# A minibinder against ribosomal protein bS6

The target is the small ribosomal subunit protein bS6 from Alphaproteobacteria: MNLYETVYIIKQDVRPEELKPIEEKFENLLRLKKSSIEYKENWGLRNLAYKINKNKKGYYYFLVHNSDPDAVLELERNFKINENIIRFLTTKTNKIPKEPTPIMKAKIDKENTDRSTQEVELNEKEAK

The starting design is a 76-residue minibinder: QRYIRLDDPADVPLALMLLQNSGGKVKMEEKQEGDNVRVRFTFRDKDDPGEEIVLEFLVTPSELQEYLPAFLAAIQ

This is the structural model for those sequences.
């Protein structure tokens, strides 16, 4: 068993009610492989660093899990075959976050002004 | 010391986001390797200075120019 950080990105055009089932699918897959999920964050809808398959944004999910290497292989295989997953990455780590990550803290601060930000993001989608 | 090699430079921004979560200092180095550039990011954990994580990948010069702004933004 090793500690891993996984980030994965769900396509921006996935409906909000479909996001939770997708997230639960991957978490359940890890549990079936006897992994434990130690920590998770939802980083929300964010710009991609560059376009992937016409997407400019995606829903970012972060999790820390204790897994055997074969559980990581299976998780990543399932990411590859899922049409809603744009990109993903898993890295080994030795830390479980004890407080929100810098990215999550920035999201929380941004949510204090998020009405304006949401309107801008919607307008950008319509303009493309 | 941990060593992370990426096959696809498109994964580099995600890797930088994950490694930056440690809150440590980051150093970027470039080395010409044939017609390509090998880029290395070294992360030092601020809470454990003896722990170092190296992210390394190979890009073409065109890819480096295209991706560099995203790399720099990700380590902010």
């Amino acid at each position: 068993m090793n500690l891993y950080e996984t980030v994965y990105i769900i396509k921006q055009d996935v409906r909000p009610e479909e996001l939770k089932p997708i997230e639960e699918k991957f978490e359940n897959l890890l549990r079936l492989k006897k992994s434990s999920i130690e920590y998770k964050e939802n980083w929300g809808l964010r710009n991609l660093a560059y376009k992937i398959n016409k997407n400019k944004k995606g829903y970012y999910y972060f999790l820390v899990h204790n897994s055997d290497p074969d559980a990581v292989l299976e998780l990543e295989r399932n990411f590859k075959i899922n049409e809603n997953i744009i990109r993903f990455l898993t890295t080994k780590t030795n830390k479980i976050p004890k407080e929100p990550t810098p990215i999550m803290k920035a999201k929380i601060d941004k949510e204090n002004t998020d009405r304006s930000t949401q309107e801008v993001e919607l307008n950008e989608k319509e303009a493309k | 010391q941990r060593y992370i090699r990426l096959d696809d430079p498109a994964d580099v921004p995600l890797a930088l986001m994950l490694l930056q979560n440690s809150g440590g200092k980051v150093k970027m180095e470039e080395k010409q390797e044939g017609d390509n550039v090998r880029v290395r990011f070294t992360f030092r954990d601020k809470d454990d200075p003896g722990e170092e994580i190296v992210l390394e990948f190979l890009v073409t010069p065109s890819e480096l120019q295209e991706y560099l702004p995203a790399f720099l933004a990700a380590i902010q």

## The site

The binder lays its first helix across the target's β-sheet. Binder Leu14 and Leu18 rest on a largely hydrophobic patch that includes target Val7, Ile9, Phe62 and Leu89, while binder Met17 reaches target Trp43, Tyr60 and Ile103. On one side, binder Pro13 and helix 2 meet a target loop carrying Ala49 and Tyr50. Salt bridges join binder Asp8 and Asp11 to target Arg87, and binder Asp45 and Asp47 to target Lys95.

All structures here are computed, not measured, so read every effect on binding as a prediction. Each round mutates the running best and is compared with it.

## The end of helix 1 and the binder's sheet

Round 1 puts arginine in place of binder Ser22. Note that this mutation is expected to strengthen the complex greatly. The serine, in helix 1, has no steady contact with the target. Arginine packs against target Glu5 and Thr93, forms a salt bridge with Glu5 and hydrogen bonds to the backbone of target Lys92, while its own backbone bonds to target Lys95. Next door, binder Asn21 gains packing on target Trp43 and hydrogen bonds to target Thr101 and the backbone of Ile103, although binder Leu14 loses target Tyr60. A long, positive side chain probably succeeds because it reaches an acid and a backbone group that serine cannot. Arg22 is carried forward.

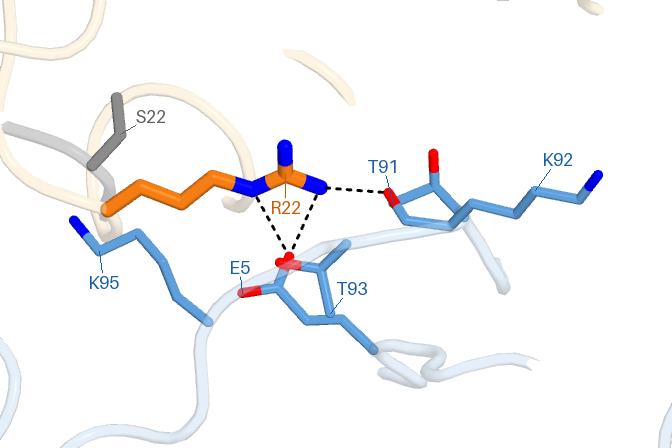
Arginine in place of binder Ser22, near target Glu5, Lys92, Thr93 and Lys95, with the old side chain gray, the new one orange and target residues blue. The close-ups each come from a single predicted structure, whose polar contacts are dashed; some don't hold up in repeat predictions, and the text doesn't count them.

Round 2 combines tyrosine in place of binder Ile4 with tryptophan in place of binder Phe43. The pair appears to impair predicted binding. Ile4, in strand 1, only grazes target Thr91, and the tyrosine just brushes target Lys92 instead. Position 43, in strand 3, has no steady target contact with either ring. The added bulk buys little interface, and binder Leu18 loses its packing on target Glu5. Neither mutation is kept.

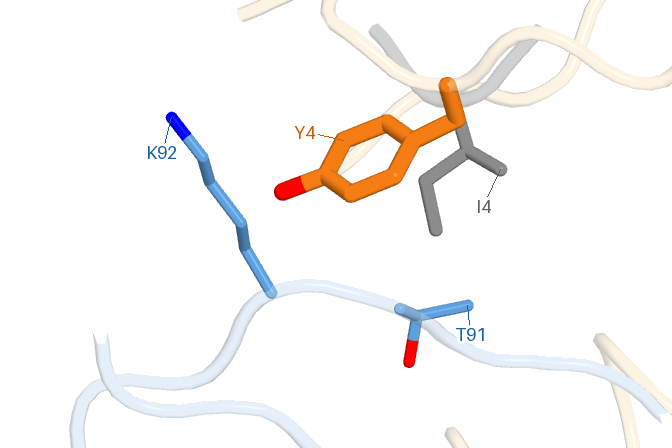
Tyrosine in place of binder Ile4, with target Thr91 and Lys92.

## The middle of helix 1 and its surroundings

Round 3 brings glutamine in place of binder Asp8 and asparagine in place of binder Leu18. When these enter the running best, predicted binding is weakened. Loop position 8 is by now only in slight contact with target Arg87, and remains so as glutamine. Leu18 packs on target Glu5, Val7, Phe62 and Leu89, whereas asparagine retains only Val7. A smaller, polar side chain on a hydrophobic patch is the likelier cause, though the lost charge at position 8 may contribute. The pair is dropped.

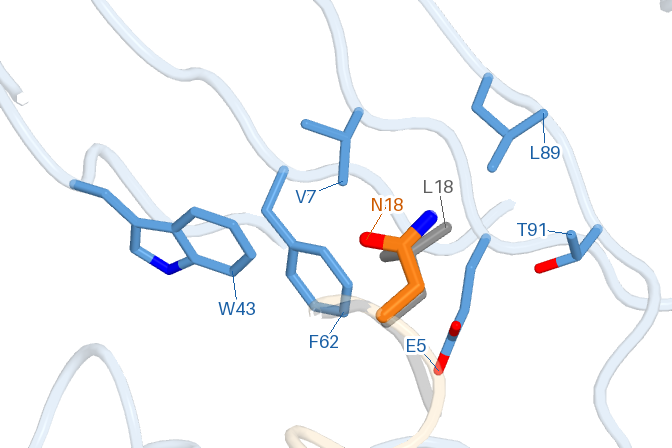
Asparagine in place of binder Leu18, among target Glu5, Val7, Phe62 and Leu89.

Round 4 tests tyrosine in place of binder Pro13 and lysine in place of binder Leu18. Introducing them lowers the predicted affinity sharply. Proline packs on target Ala49 and Tyr50, but tyrosine keeps only Ala49. The lysine looks well connected, with a salt bridge to target Glu5, hydrogen bonds to that residue's backbone and to target Thr91, and packing on target Val7, Leu89 and Thr91. Yet it gives up target Phe62, and binder Arg22 stops packing on Glu5. Burying a charge beside the arginine may cost more than the new bonds repay, but the mutation at position 13 could also be responsible. Both are discarded.

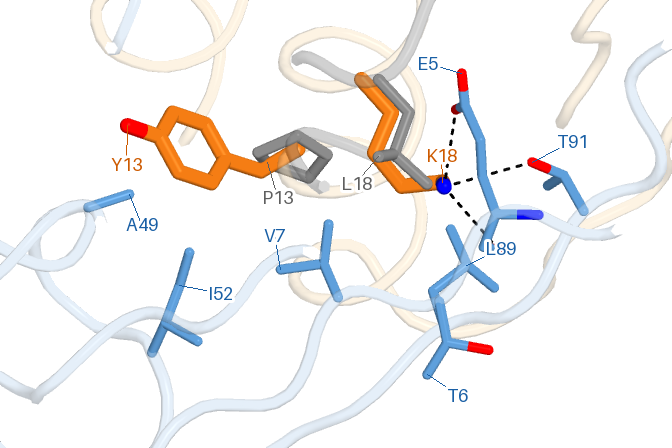
Lysine in place of binder Leu18 and tyrosine in place of binder Pro13, with target Glu5, Val7, Ala49, Leu89 and Thr91.

Round 5 has aspartate in place of binder Leu18 and asparagine in place of binder Tyr67. This variant is modeled as a severely compromised binder and is set aside. No reliable bound arrangement emerges, so we can reason only from the old contacts. Aspartate would bring a negative charge to the hydrophobic patch, close to target Glu5, and asparagine removes the helix 2 ring that packs on target Tyr50. Either could be damaging.

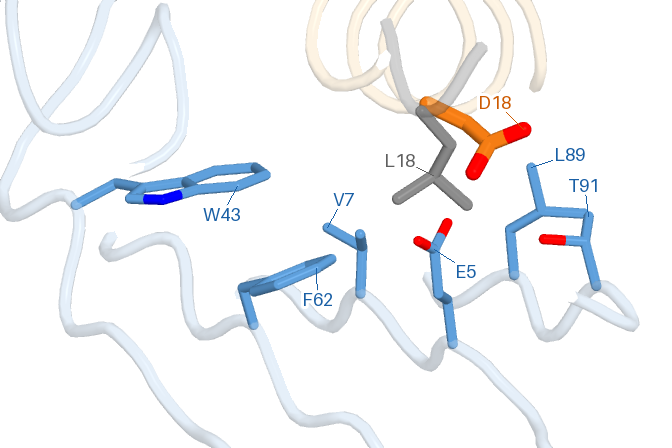
Aspartate in place of binder Leu18, with target Glu5, Val7, Phe62 and Leu89.

## Strand 1 beside target Thr91

Round 6 uses phenylalanine in place of binder Ile4 and proline in place of binder Asp47. For predicted binding, the combination is harmful. The ring packs on target Thr91 more fully than isoleucine does, but proline, in a loop, cannot make the aspartate's salt bridge to target Lys95. Binder Leu18 and Arg22 also both lose their packing on target Glu5. These losses plausibly outweigh the gain, and the running best stands.

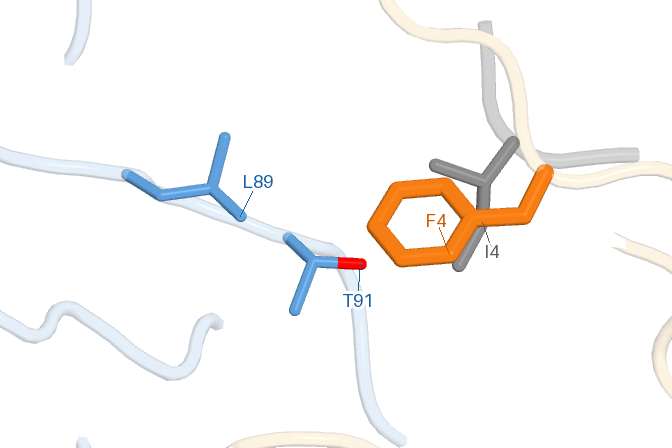
Phenylalanine in place of binder Ile4, with target Leu89 and Thr91.

Round 7 isolates tyrosine in place of binder Ile4. Note that this is expected to weaken the complex. Here the tyrosine packs on target Thr91 and hydrogen bonds to the backbone of target Lys92, but binder Arg22 no longer packs on target Glu5. In every variant with a ring at position 4, the binder loses some packing on Glu5, which suggests that bulk here disturbs the neighboring interface. Ile4 stays.

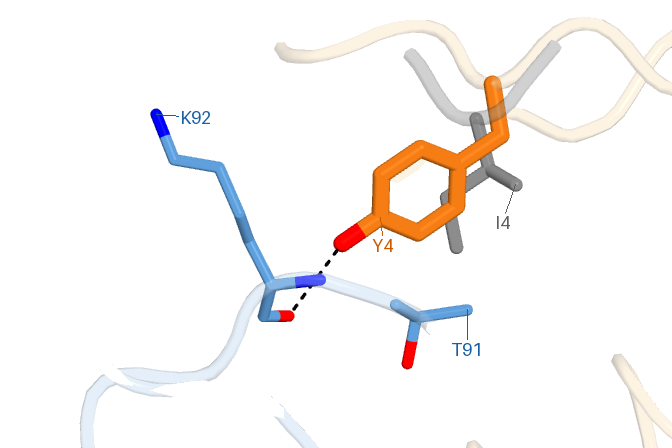
Tyrosine as the sole mutation, in place of binder Ile4, beside target Thr91 and Lys92.

## Along helix 1 and the loop before it

Round 8 places glutamine in place of binder Ala10. It appears to have essentially no effect on predicted binding. Like alanine, glutamine packs on target Tyr50 from the start of helix 1, and it adds a hydrogen bond to target Arg87. Binder Asp8 also forms a salt bridge with Arg87, while binder Leu18 loses target Glu5. Polar bonds at the rim may yield little because they replace bonds to water. The alanine is retained.

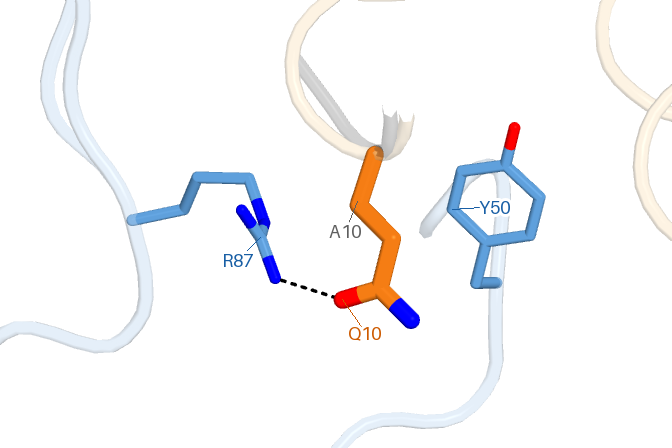
Glutamine in place of binder Ala10, with target Tyr50 and Arg87.

Round 9 pairs tryptophan in place of binder Leu14 with lysine in place of binder Asn21. When both are introduced, predicted binding is drastically weakened, and the binder finds no convincing position on the target. Leu14 normally fits among target Val7, Ile9, Arg87, Phe88 and Leu89, where tryptophan is probably too large. Lysine is unlikely to reproduce the short asparagine's hydrogen bonds to target Thr101 and Ile103. The two effects cannot be separated, and neither mutation goes forward.

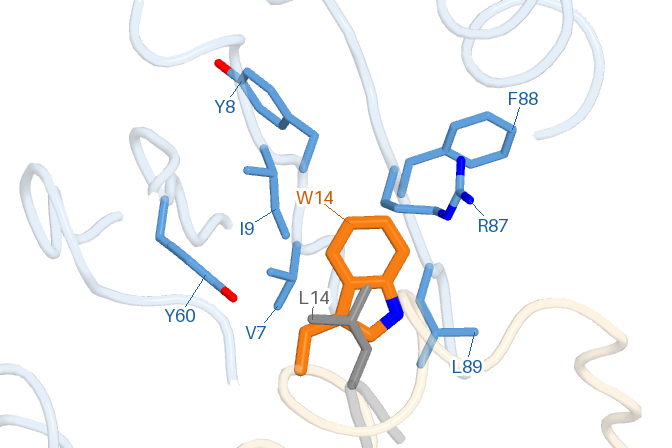
Tryptophan in place of binder Leu14, among target Val7, Ile9, Arg87, Phe88 and Leu89.

Round 10 tries tyrosine in place of binder Leu6. Introducing it lowers the predicted affinity. The leucine, in the loop after strand 1, lightly touches target Leu89, while tyrosine makes no steady target contact. Elsewhere, binder Met17 gains target Arg46 and binder Leu18 loses target Glu5. The larger ring may sit poorly in this loop, so Leu6 remains.

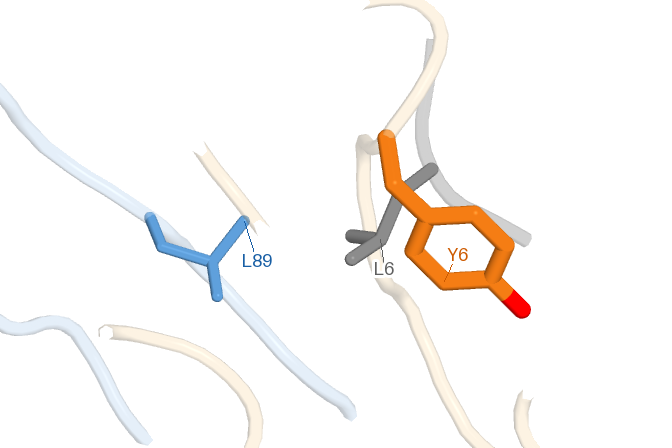
Tyrosine in place of binder Leu6, near target Leu89.

Round 11 has valine in place of binder Met17 and tyrosine in place of binder Glu51. The variant is predicted to be a much poorer binder. Methionine spans target Trp43, Tyr60 and Ile103, but valine reaches only Trp43. Loop position 51 has no steady target contact before or after. The contacts point toward the valine, which is short and also less suited to a helix, although it is not tested alone. The pair is rejected.

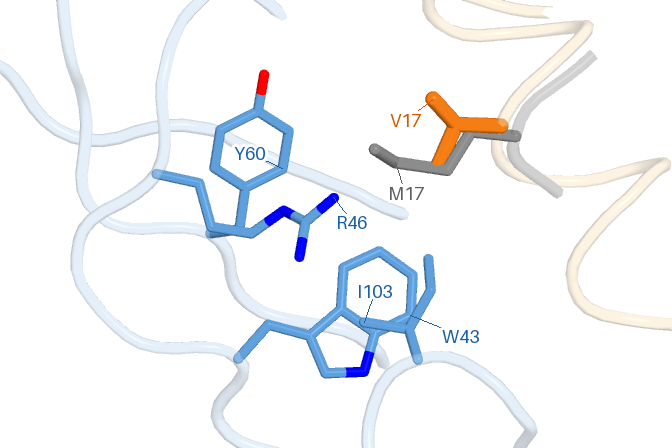
Valine in place of binder Met17, with target Trp43, Arg46, Tyr60 and Ile103.

Round 12 combines alanine in place of binder Val12 with aspartate in place of binder Glu51. For predicted binding, the pair is beneficial. Neither position has a steady target contact in either form. Nearby, binder Ala10 trades its packing on target Tyr50 for a backbone hydrogen bond to target Arg87. The contacts do not clearly explain the gain. Alanine may stabilize helix 1, but neither mutation can be credited separately. Both join Arg22 in the running best.

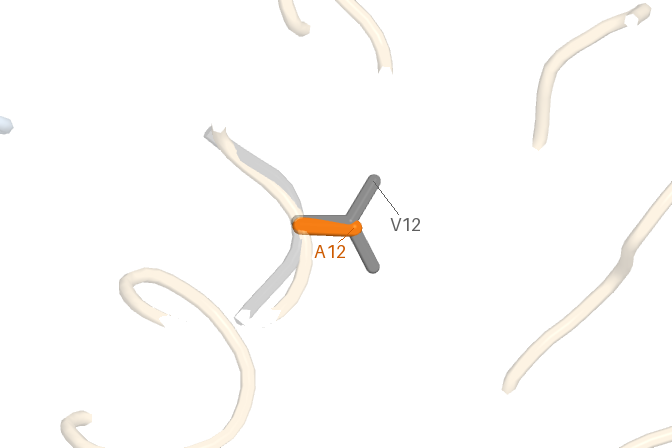
Alanine in place of binder Val12, with no target residue close enough to be drawn.

## Helix 2 and the edges of the interface

Round 13 puts phenylalanine in place of binder Tyr67. Note that this is expected to weaken the complex greatly. Both rings pack on target Tyr50, and chemically only a hydroxyl is removed. However, binder Ala70 loses target Tyr50, binder Leu6 loses target Leu89, and binder Ala10 shifts its backbone hydrogen bond from target Arg87 to Tyr50. The hydroxyl may help set how the binder sits, though no direct bond to the target accounts for this. Tyr67 is kept.

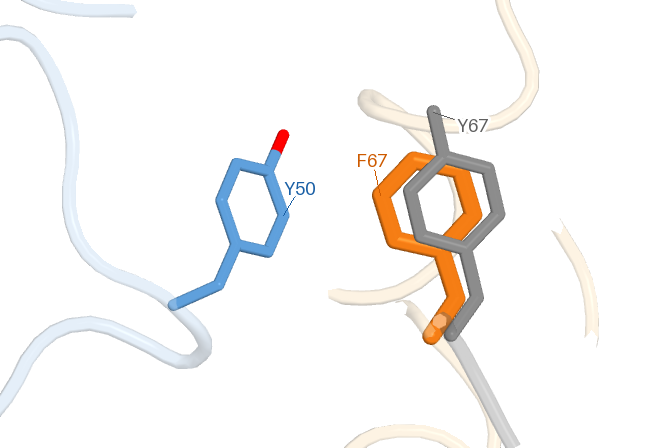
Phenylalanine in place of binder Tyr67, against target Tyr50.

Round 14 revisits tyrosine in place of binder Leu6 and glutamine in place of binder Ala10, now together. They appear to impair predicted binding severely. This time tyrosine packs on target Leu89, as the leucine now does. Glutamine keeps the backbone bond to target Arg87, adds a side-chain bond to it, and both packs on and bonds to target Tyr50. Binder Ala70, meanwhile, loses Tyr50. The contacts hardly explain so large a decline, though the earlier single mutations cast more suspicion on the tyrosine. Neither is adopted.

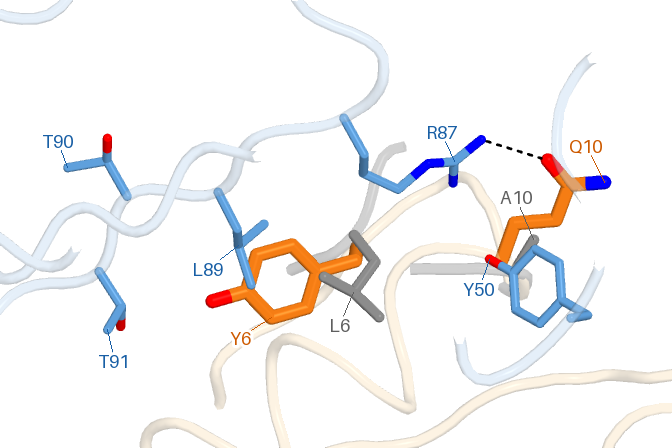
Glutamine in place of binder Ala10 and tyrosine in place of binder Leu6, with target Tyr50, Arg87 and Leu89.

Round 15 tests arginine in place of binder Lys31 along with phenylalanine in place of binder Tyr67. When they are introduced, predicted binding is strongly weakened. Position 31, in strand 2, makes no steady target contact with either side chain. Phenylalanine still packs on target Tyr50, and the same contacts of binder Leu6, Ala10 and Ala70 disappear as in round 13. The phenylalanine is probably enough to explain the result, and the running best is unchanged.

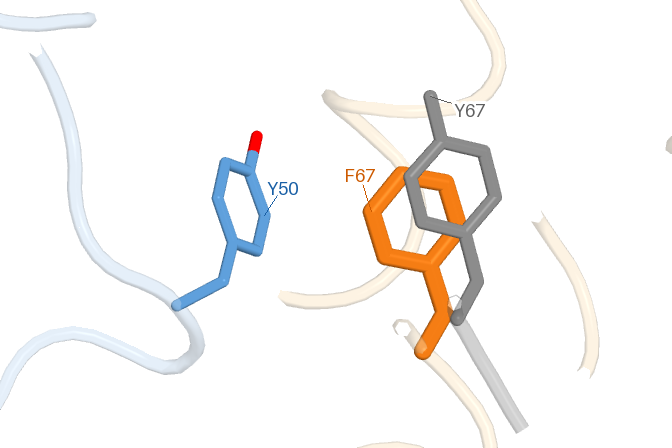
Phenylalanine in place of binder Tyr67 in the double mutant, beside target Tyr50.

Round 16 brings tyrosine in place of binder Arg22 and serine in place of binder Phe71. Introducing the pair lowers the predicted affinity substantially. Tyrosine merely packs on target Lys95, giving up the salt bridge to target Glu5 and the arginine's hydrogen bonds, and binder Asn21 loses target Trp43. Serine removes the slight contact of Phe71 with target Tyr50 and may loosen the packing of helix 2. Losing the arginine fits the lesson of round 1, but the serine may share the blame. Both are discarded.

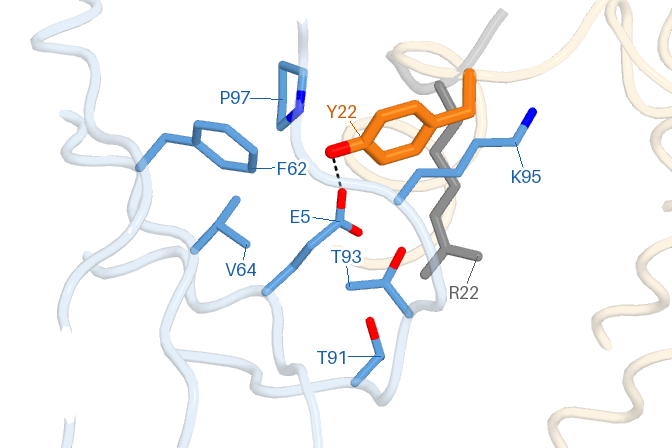
Tyrosine in place of binder Arg22, with target Glu5, Thr93 and Lys95.

## What the target wants

The best design overall comes from round 12, with arginine in place of Ser22, alanine in place of Val12 and aspartate in place of Glu51. It is predicted to bind far better than the starting design, with a confidently modeled interface.

Its sequence is: QRYIRLDDPADAPLALMLLQNRGGKVKMEEKQEGDNVRVRFTFRDKDDPGDEIVLEFLVTPSELQEYLPAFLAAIQ

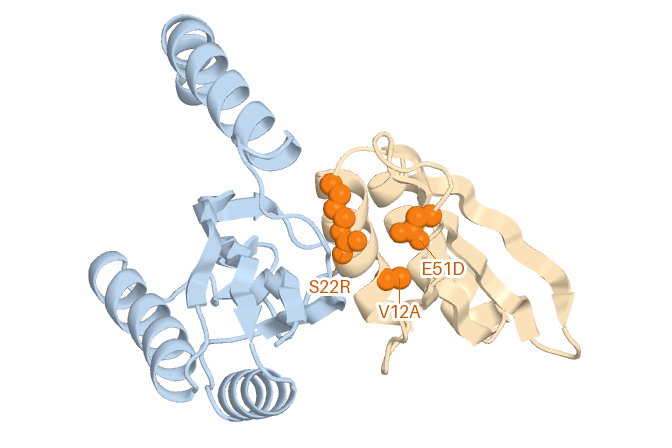
The whole final complex, with the target pale blue, the binder pale orange and the side chains that differ from the start as orange spheres.

The predictions favor a binder whose first helix carries the interface. They favor leucine-sized hydrophobic side chains at positions 14 and 18, over target Val7, Ile9, Phe62 and Leu89, and a long, flexible methionine at 17, reaching target Trp43, Tyr60 and Ile103. Asn21 supplies hydrogen bonds to target Thr101 and Ile103. The evidence for these positions comes from paired mutations, whereas the gain from arginine at 22, facing target Glu5 and the Lys92 backbone, is shown by a single one.

At the edges, the models favor keeping Pro13 and Tyr67, hydroxyl included, against target Tyr50, and binder aspartates opposite target Arg87 and Lys95. Position 10 accepts alanine or, on its own, glutamine, and Ala12 with Asp51 helps as a pair without steady target contact. The predictions argue against aromatic rings at positions 4 and 6, polar or charged side chains at 18, more bulk at 14 and less reach at 17. They also give little reason to add a hydrogen bond at the rim if it disturbs the packing already in place.